# Designing a minibinder against a DUF47 family protein

A phenylalanine near the end of a helix lies in the middle of this binding site, with a second phenylalanine, tyrosines and a histidine around it. The target is a DUF47 family protein from Tissierellia bacterium, and the sequence may represent one domain of it.

Target sequence: MGRLKRRKPNDYFAMFSQGAAISQRAARALEHALSSGNVDTEEMRAIKKIEHEGDTHVHRSLDEIEKAFITPFDSEKMADIVRGIENLTDAIDQISRHFYMMRIQTTDPFIEKFVALLIETTDHLVNLTNNMHDHKRHPDIVKQAIIEINHVENIGDQTYQQAVYELFDGTKDAIDVFRLHTLYDQLESALDVCEDIADNIETILITLS

Starting binder, 70 residues: SDDDDDEAKEMVKQLIKQLEKVIAHIKALLEMNRQSPDGDPEEEARLEKMLAQFEEIKRMAEELEERMNQ

This is the structural model for those sequences.
Amino acid sequence: MGRLKRRKPNDYFAMFSQGAAISQRAARALEHALSSGNVDTEEMRAIKKIEHEGDTHVHRSLDEIEKAFITPFDSEKMADIVRGIENLTDAIDQISRHFYMMRIQTTDPFIEKFVALLIETTDHLVNLTNNMHDHKRHPDIVKQAIIEINHVENIGDQTYQQAVYELFDGTKDAIDVFRLHTLYDQLESALDVCEDIADNIETILITLS
Amino acid sequence: SDDDDDEAKEMVKQLIKQLEKVIAHIKALLEMNRQSPDGDPEEEARLEKMLAQFEEIKRMAEELEERMNQ
Repeated sequence: MGRLKRRKPNDYFAMFSQGAAISQRAARALEHALSSGNVDTEEMRAIKKIEHEGDTHVHRSLDEIEKAFITPFDSEKMADIVRGIENLTDAIDQISRHFYMMRIQTTDPFIEKFVALLIETTDHLVNLTNNMHDHKRHPDIVKQAIIEINHVENIGDQTYQQAVYELFDGTKDAIDVFRLHTLYDQLESALDVCEDIADNIETILITLS
Repeated sequence: SDDDDDEAKEMVKQLIKQLEKVIAHIKALLEMNRQSPDGDPEEEARLEKMLAQFEEIKRMAEELEERMNQ
């Protein structure tokens, strides 16, 4: 069984769901590192290992797409999905790095809200990618997952606006303002990345109908 | 090393970009406060002081970036 063996379409859809599962693990590790009410720096640093798994998965997936004789849809569009999912895992790793590099040692209600939203959106991304192969039989599952990801991003944008507004309420010095503004921006950006993945998938599935 | 120098230059560029975002938000809050009939002069003064702090930090970062490119 060589690498020239013809693959079933579901093997290629599994690349997306496997990548999404790695991003979900990164989000859950981020949540766990905050679960005591204080930031666990060693658990934050350990998220880099999950990002390395995601990077390895992307590299393997792109190589398989490049060498494939037949793919279920345009190979460049498949590569865009795979890269997009890794961008999410990388964004979560960047959040974890900001925690320990900026010495953010405590959480707050906005951080907790963003992380809960990140858990929700990565759960929906896993559900979406698990069901892409069967989108004609179960179109409502795929459509609902995309709607939920977009809804989470809308909540994230609203959360960001309130968080930044309160950040300048006079209780924090310039250093703390900078630390938290950067963190809130990164957290909201991760939700945007997931929405971009979902929008790309939606466009592709429309063209396959 | 060359890799460490490039990382330091990129870090300074990202710092300046983030400072620009913070400065923009403070300016937006100042505009809102100045236009509001309920605007608080103590809040305006506090925001102007914080804006000055971030503008000075940004100026120092830009000077550092210029020196790194020499």

All structures and binding effects described here are computed, and none has been measured.

That central phenylalanine is the target's F168. From the binder's first helix, V22, H25, I26 and L29 gather around it, while L15, Q18 and L19 meet the target's F178. The binder's second helix contributes R46, M50 and F54. Every mutation below is in the binder, and each variant is compared with the working design, the best one found up to that point.

## K21->Y

What happens when a lysine on the first helix becomes aromatic? Computed binding falls sharply. K21 forms a salt bridge with the target's D185, whereas the tyrosine variant cannot be placed reliably on the target. Tyrosine has no positive charge to offer the aspartate, which may explain the loss. K21 stays.

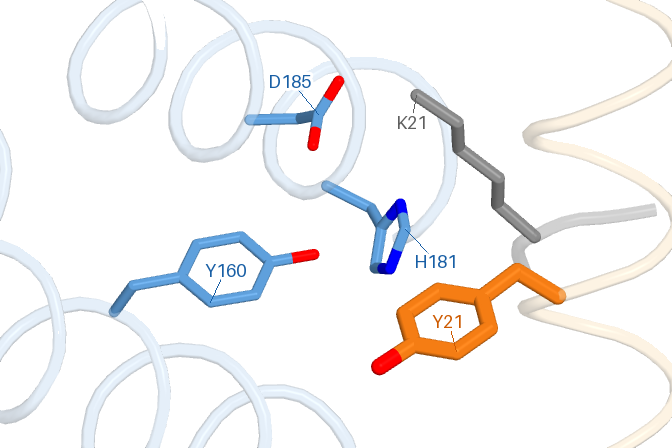
K21->Y beside the target's Y160, H181 and D185, with the old side chain in gray, the new one in orange and target residues in blue. Here and below, any dashes link polar atoms that lie close in one sampled model; the discussion ignores those that don't recur across predictions.

## Q53->D

How does an aspartate fare on the second helix? The variant is predicted to bind more weakly. Both Q53 and D53 only graze the target's A174, and the binder's M11 gains a contact with the target's M101, so the contacts do not explain the decline. Aspartate's poor fit within helices is one possible cause. The mutation is dropped.

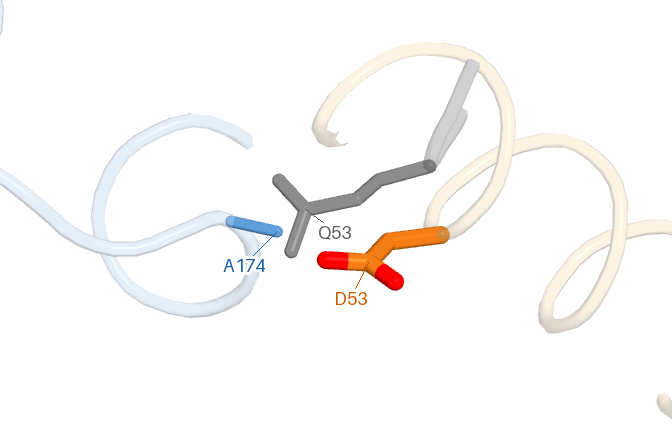
Q53->D near the target's A174.

## L19->I and I57->M

What comes of exchanging one hydrophobic residue for another in each helix? Computed binding goes up. I19 rests against the target's F178 as leucine does, and position 57 has no lasting target contact in either form. The binder's Q53 now settles against the target's A174, so the helices may sit a little differently. Neither mutation can be credited alone, and both enter the working design.

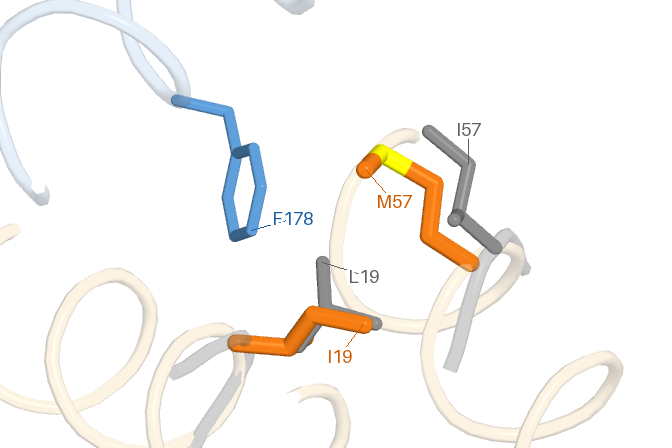
L19->I and I57->M, with the target's F178.

## D4->E and L15->I

Do two conservative changes in the first helix register? Together they are expected to help. Position 4 stays clear of the target, and I15 only brushes the target's F178, where L15 lies firmly against it. These contacts offer no reason for a gain, although glutamate generally suits a helix better than aspartate. Both mutations are carried forward, their separate effects unknown.

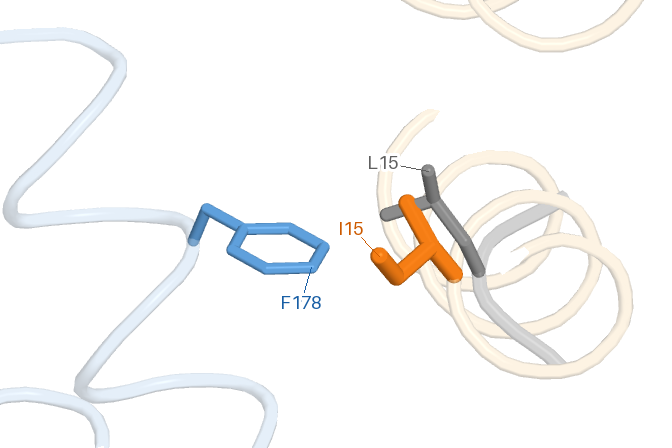
L15->I beside the target's F178.

## D5->L

What if an acidic residue near the binder's N-terminus turns hydrophobic? Computed binding hardly moves. Neither side chain makes steady contact with the target, so the leucine appears to have nothing to cover. The working design keeps D5.

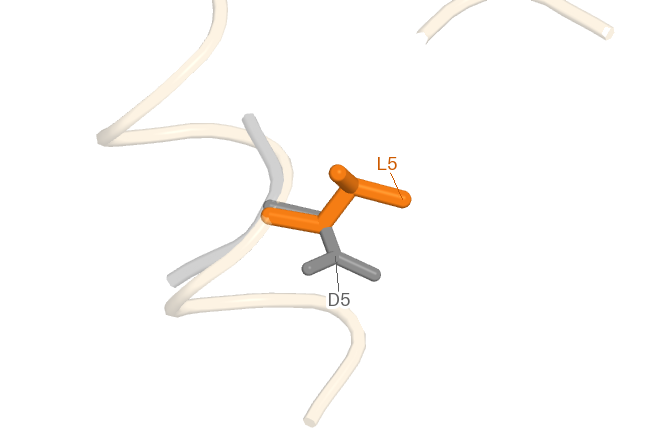
D5->L, with no target residue close enough to be drawn.

## I26->Y and R46->T

How does the binder respond to a larger residue at 26 and a smaller one at 46? The pair is expected to hurt badly. In the working design, I26 lies against the target's F168, while R46 hydrogen-bonds to that residue's backbone and touches G170. The variant has no dependable modelled position. Tyrosine may crowd F168, or threonine may be too short to reach the target's loop. Both mutations are discarded.

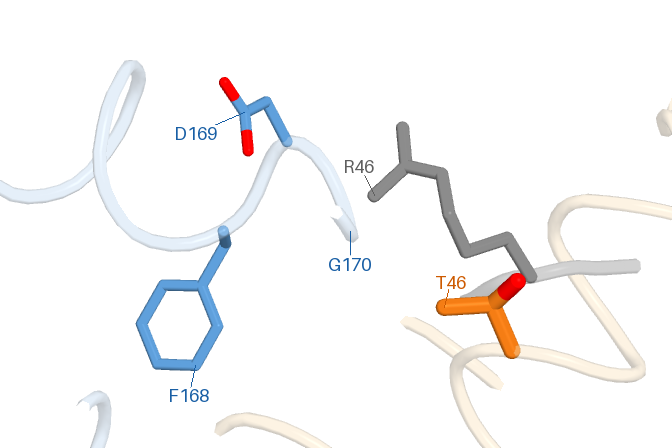
R46->T near the target's F168, D169 and G170.

## Q18->T and V22->L

And if position 18 shrinks while position 22 grows? The variant is predicted to bind far more weakly. T18 still meets the target's F178 and T182, but lacks the hydrogen bond that Q18 makes to H181 in the working design. L22 keeps valine's contacts with the target's F168 and H181 and adds F178, and the binder's K21 now touches H181.

Extra contacts need not mean a better fit. The lost hydrogen bond, crowding by leucine, or both could be responsible, and neither mutation is kept.

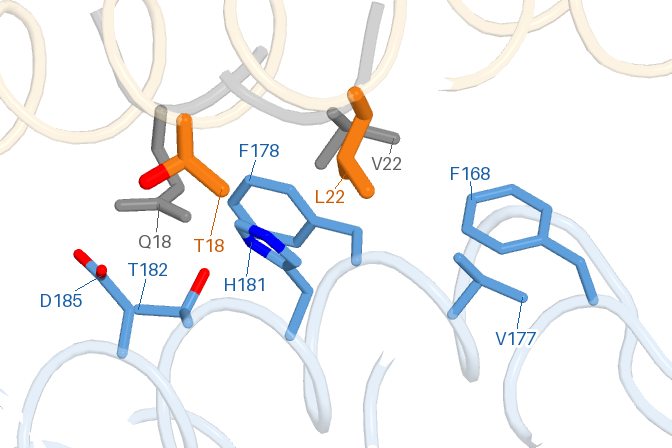
Q18->T and V22->L among the target's F168, F178, H181 and T182.

## E43->A

Does trimming a glutamate from the second helix matter? Predicted binding is about the same. Position 43 makes no lasting target contact before or after. The binder's R46 loses its hydrogen bond to the backbone of the target's F168, which suggests that this bond contributes little. E43 remains.

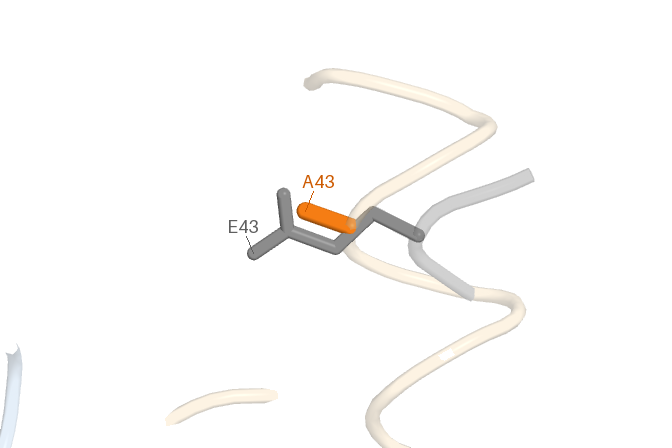
E43->A, with no target residue near enough to show.

## L47->Y

What does an aromatic ring do at position 47? Computed binding stays level. L47 only skims the target's F168, while Y47 makes fuller contact with it. There seems to be room for a ring here, but filling it brings no clear predicted benefit, so leucine stays.

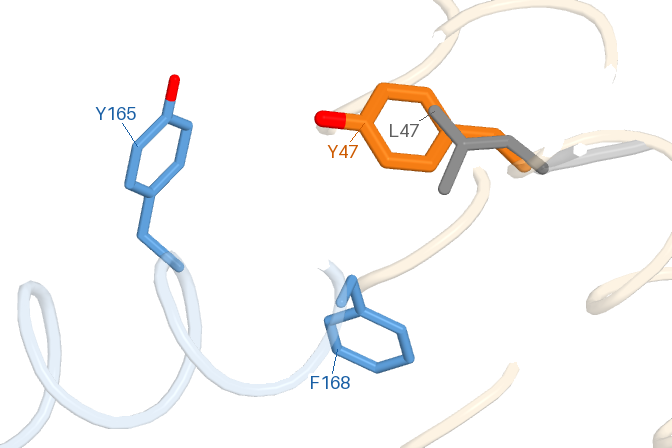
L47->Y beside the target's Y165 and F168.

## V22->K

How does lysine do in place of the valine at 22? Computed binding drops steeply. V22 nestles against the target's F168 and H181, and with lysine the binder finds no trustworthy placement. A long, charged side chain probably fits poorly between these rings. Since the variant containing L22 also fares badly, size may matter as well as charge. V22 is retained.

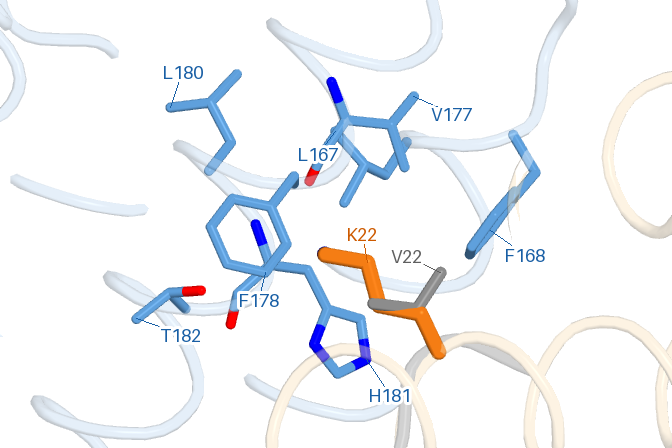
V22->K, laid onto the earlier design's pose, among target residues including F168, V177, F178 and H181.

## I19->M and M50->K

What follows from adding a methionine to one helix and replacing one with lysine in the other? Much weaker binding is predicted. M19 keeps the contact with the target's F178. M50 covers the target's A174 and V177, but K50 leaves them and hydrogen-bonds to the backbone of K172. The binder's Q53 also loses its contact with A174.

Uncovering that hydrophobic patch is a plausible cause, though M19 may share the blame. The working design is unchanged.

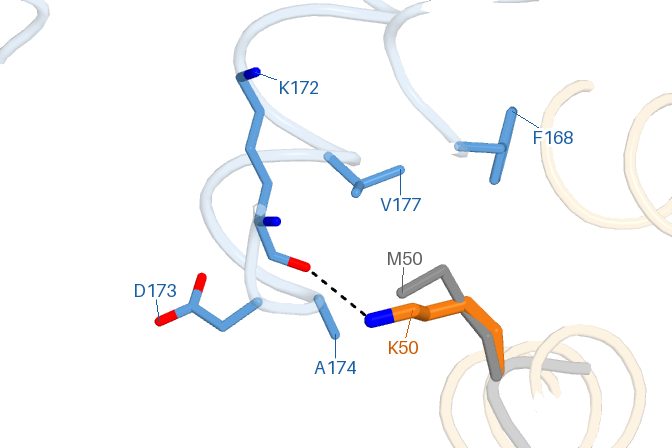
M50->K near the target's K172, A174 and V177.

## F54->W

What is the effect of a larger ring at 54? It is expected to hurt a great deal. W54 touches the same target residues as F54, namely A174, V177 and F178. Elsewhere, the binder's R46 loses contact with the target's G170, and Q53 with A174. The bulkier ring may lever the second helix out of place, so F54 stays.

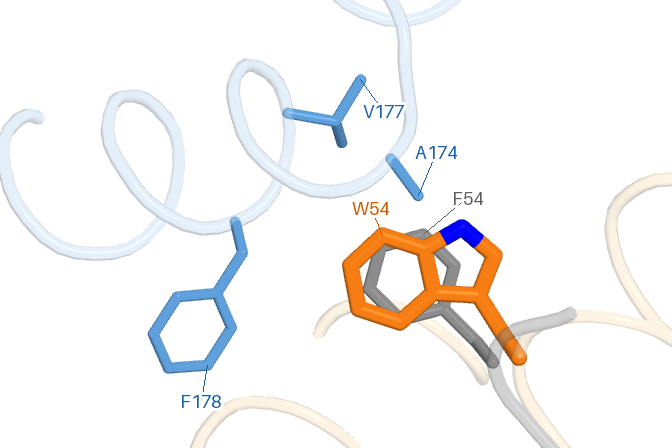
F54->W against the target's A174, V177 and F178.

## H25->D

What happens when a histidine in the interface becomes an aspartate? The variant is predicted to bind more tightly. H25 lies against the target's Y160, V164, F168 and H181, and hydrogen-bonds to H181. D25 gives up F168 but still touches V164, and it hydrogen-bonds to both Y160 and H181.

A carboxylate is a good acceptor for a tyrosine hydroxyl and a histidine NH, which probably accounts for the gain. The binder's R46 again loses its bond to the F168 backbone, evidently a tolerable change. D25 joins the working design.

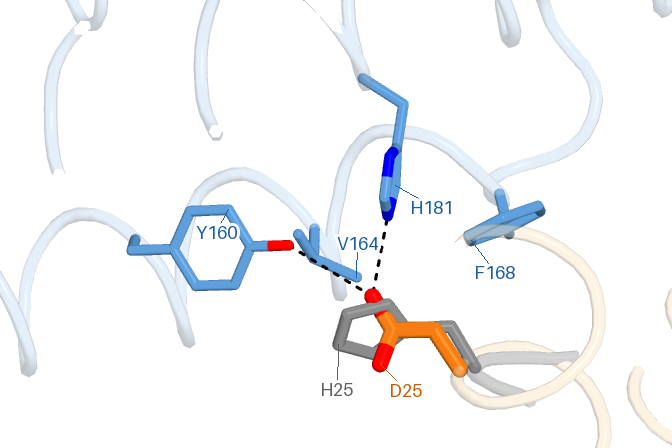
H25->D among the target's Y160, V164, F168 and H181.

## I26->D and Q53->W

What about an aspartate at 26 together with a tryptophan at 53? Computed binding goes down a long way. I26 normally covers part of the target's F168 and Q53 rests on A174, but this variant yields no reliable complex. Aspartate would put a charge against a nonpolar ring, and tryptophan may be too bulky for its place. Both variants that replace I26 do poorly, yet each carries a second mutation, so the cause remains uncertain. The pair is set aside.

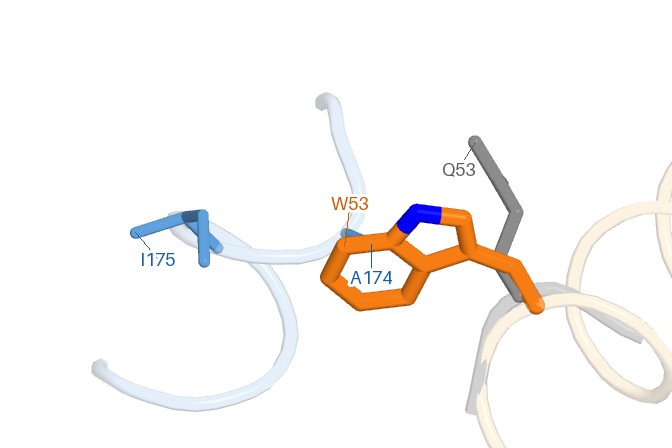
Q53->W, laid onto the earlier design's pose, near the target's A174 and I175.

## D5->L and M60->Q

Does leucine at 5 behave differently alongside glutamine at 60? The prediction shows no real change in binding. Neither position engages the target, with its old or its new side chain, and the pair is not adopted.

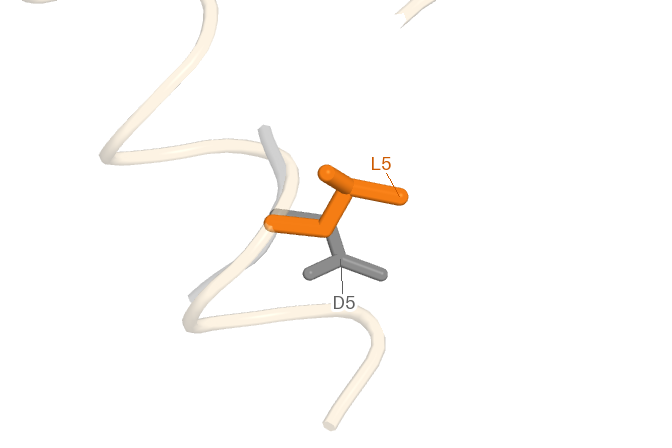
D5->L, with no target residue within drawing range.

## M60->Q

And what does the glutamine do by itself? Computed binding holds steady. Like methionine, it has no stable target contact, so the interface seems indifferent to this swap. M60 stays.

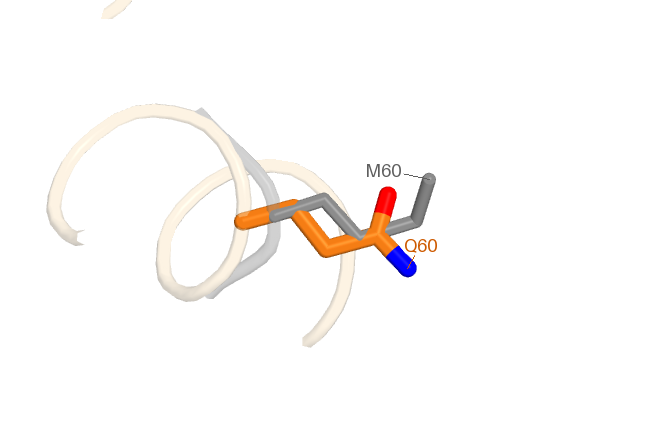
M60->Q, with no target residue close enough to appear.

## D3->E

What does lengthening the acidic side chain at 3 do? It is expected neither to help nor to hurt. The charge is preserved, and neither residue holds a contact with the target. D3 is kept.

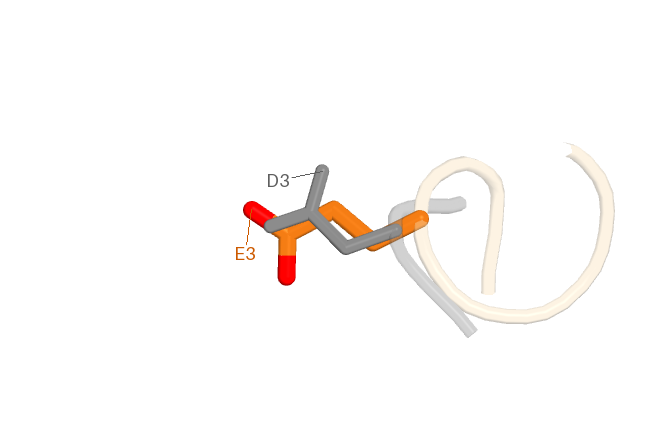
D3->E, with no target residue near enough to be drawn.

## What this target wants from a binder

The best design carries D4->E, L15->I, L19->I, H25->D and I57->M. It has a confidently modelled interface and is predicted to bind far more tightly than the starting binder.

Final sequence: SDDEDDEAKEMVKQIIKQIEKVIADIKALLEMNRQSPDGDPEEEARLEKMLAQFEEMKRMAEELEERMNQ

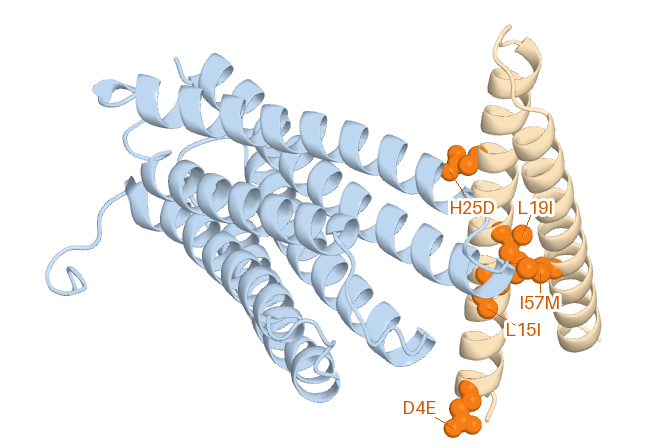
The whole final complex, with the target in pale blue, the binder in pale orange and side chains that differ from the start as orange spheres.

The predictions favor a closely fitted hydrophobic center. On the binder's first helix, that means a small valine at 22 against the target's F168 and H181, with aliphatic residues at 19, 26 and 29 covering F178, F168 and Y165. On the second helix, M50 and F54 cover the target's A174 and V177, with phenylalanine strongly preferred to tryptophan at 54.

Around that center, the predictions favor matched polar partners: a lysine at binder position 21 for the target's D185, and an aspartate at 25 for its Y160 and H181. Glutamines are retained at 18, beside the target's F178 and T182, and at 53, beside A174.

They argue against lysine at 22, tyrosine at 21 and aspartate at 53. Charges at 26 or 50 and extra bulk at 22 or 26 also look risky, though that evidence comes from paired mutations. The swaps tried at binder positions 3, 5, 43, 47 and 60 leave computed binding about where it is.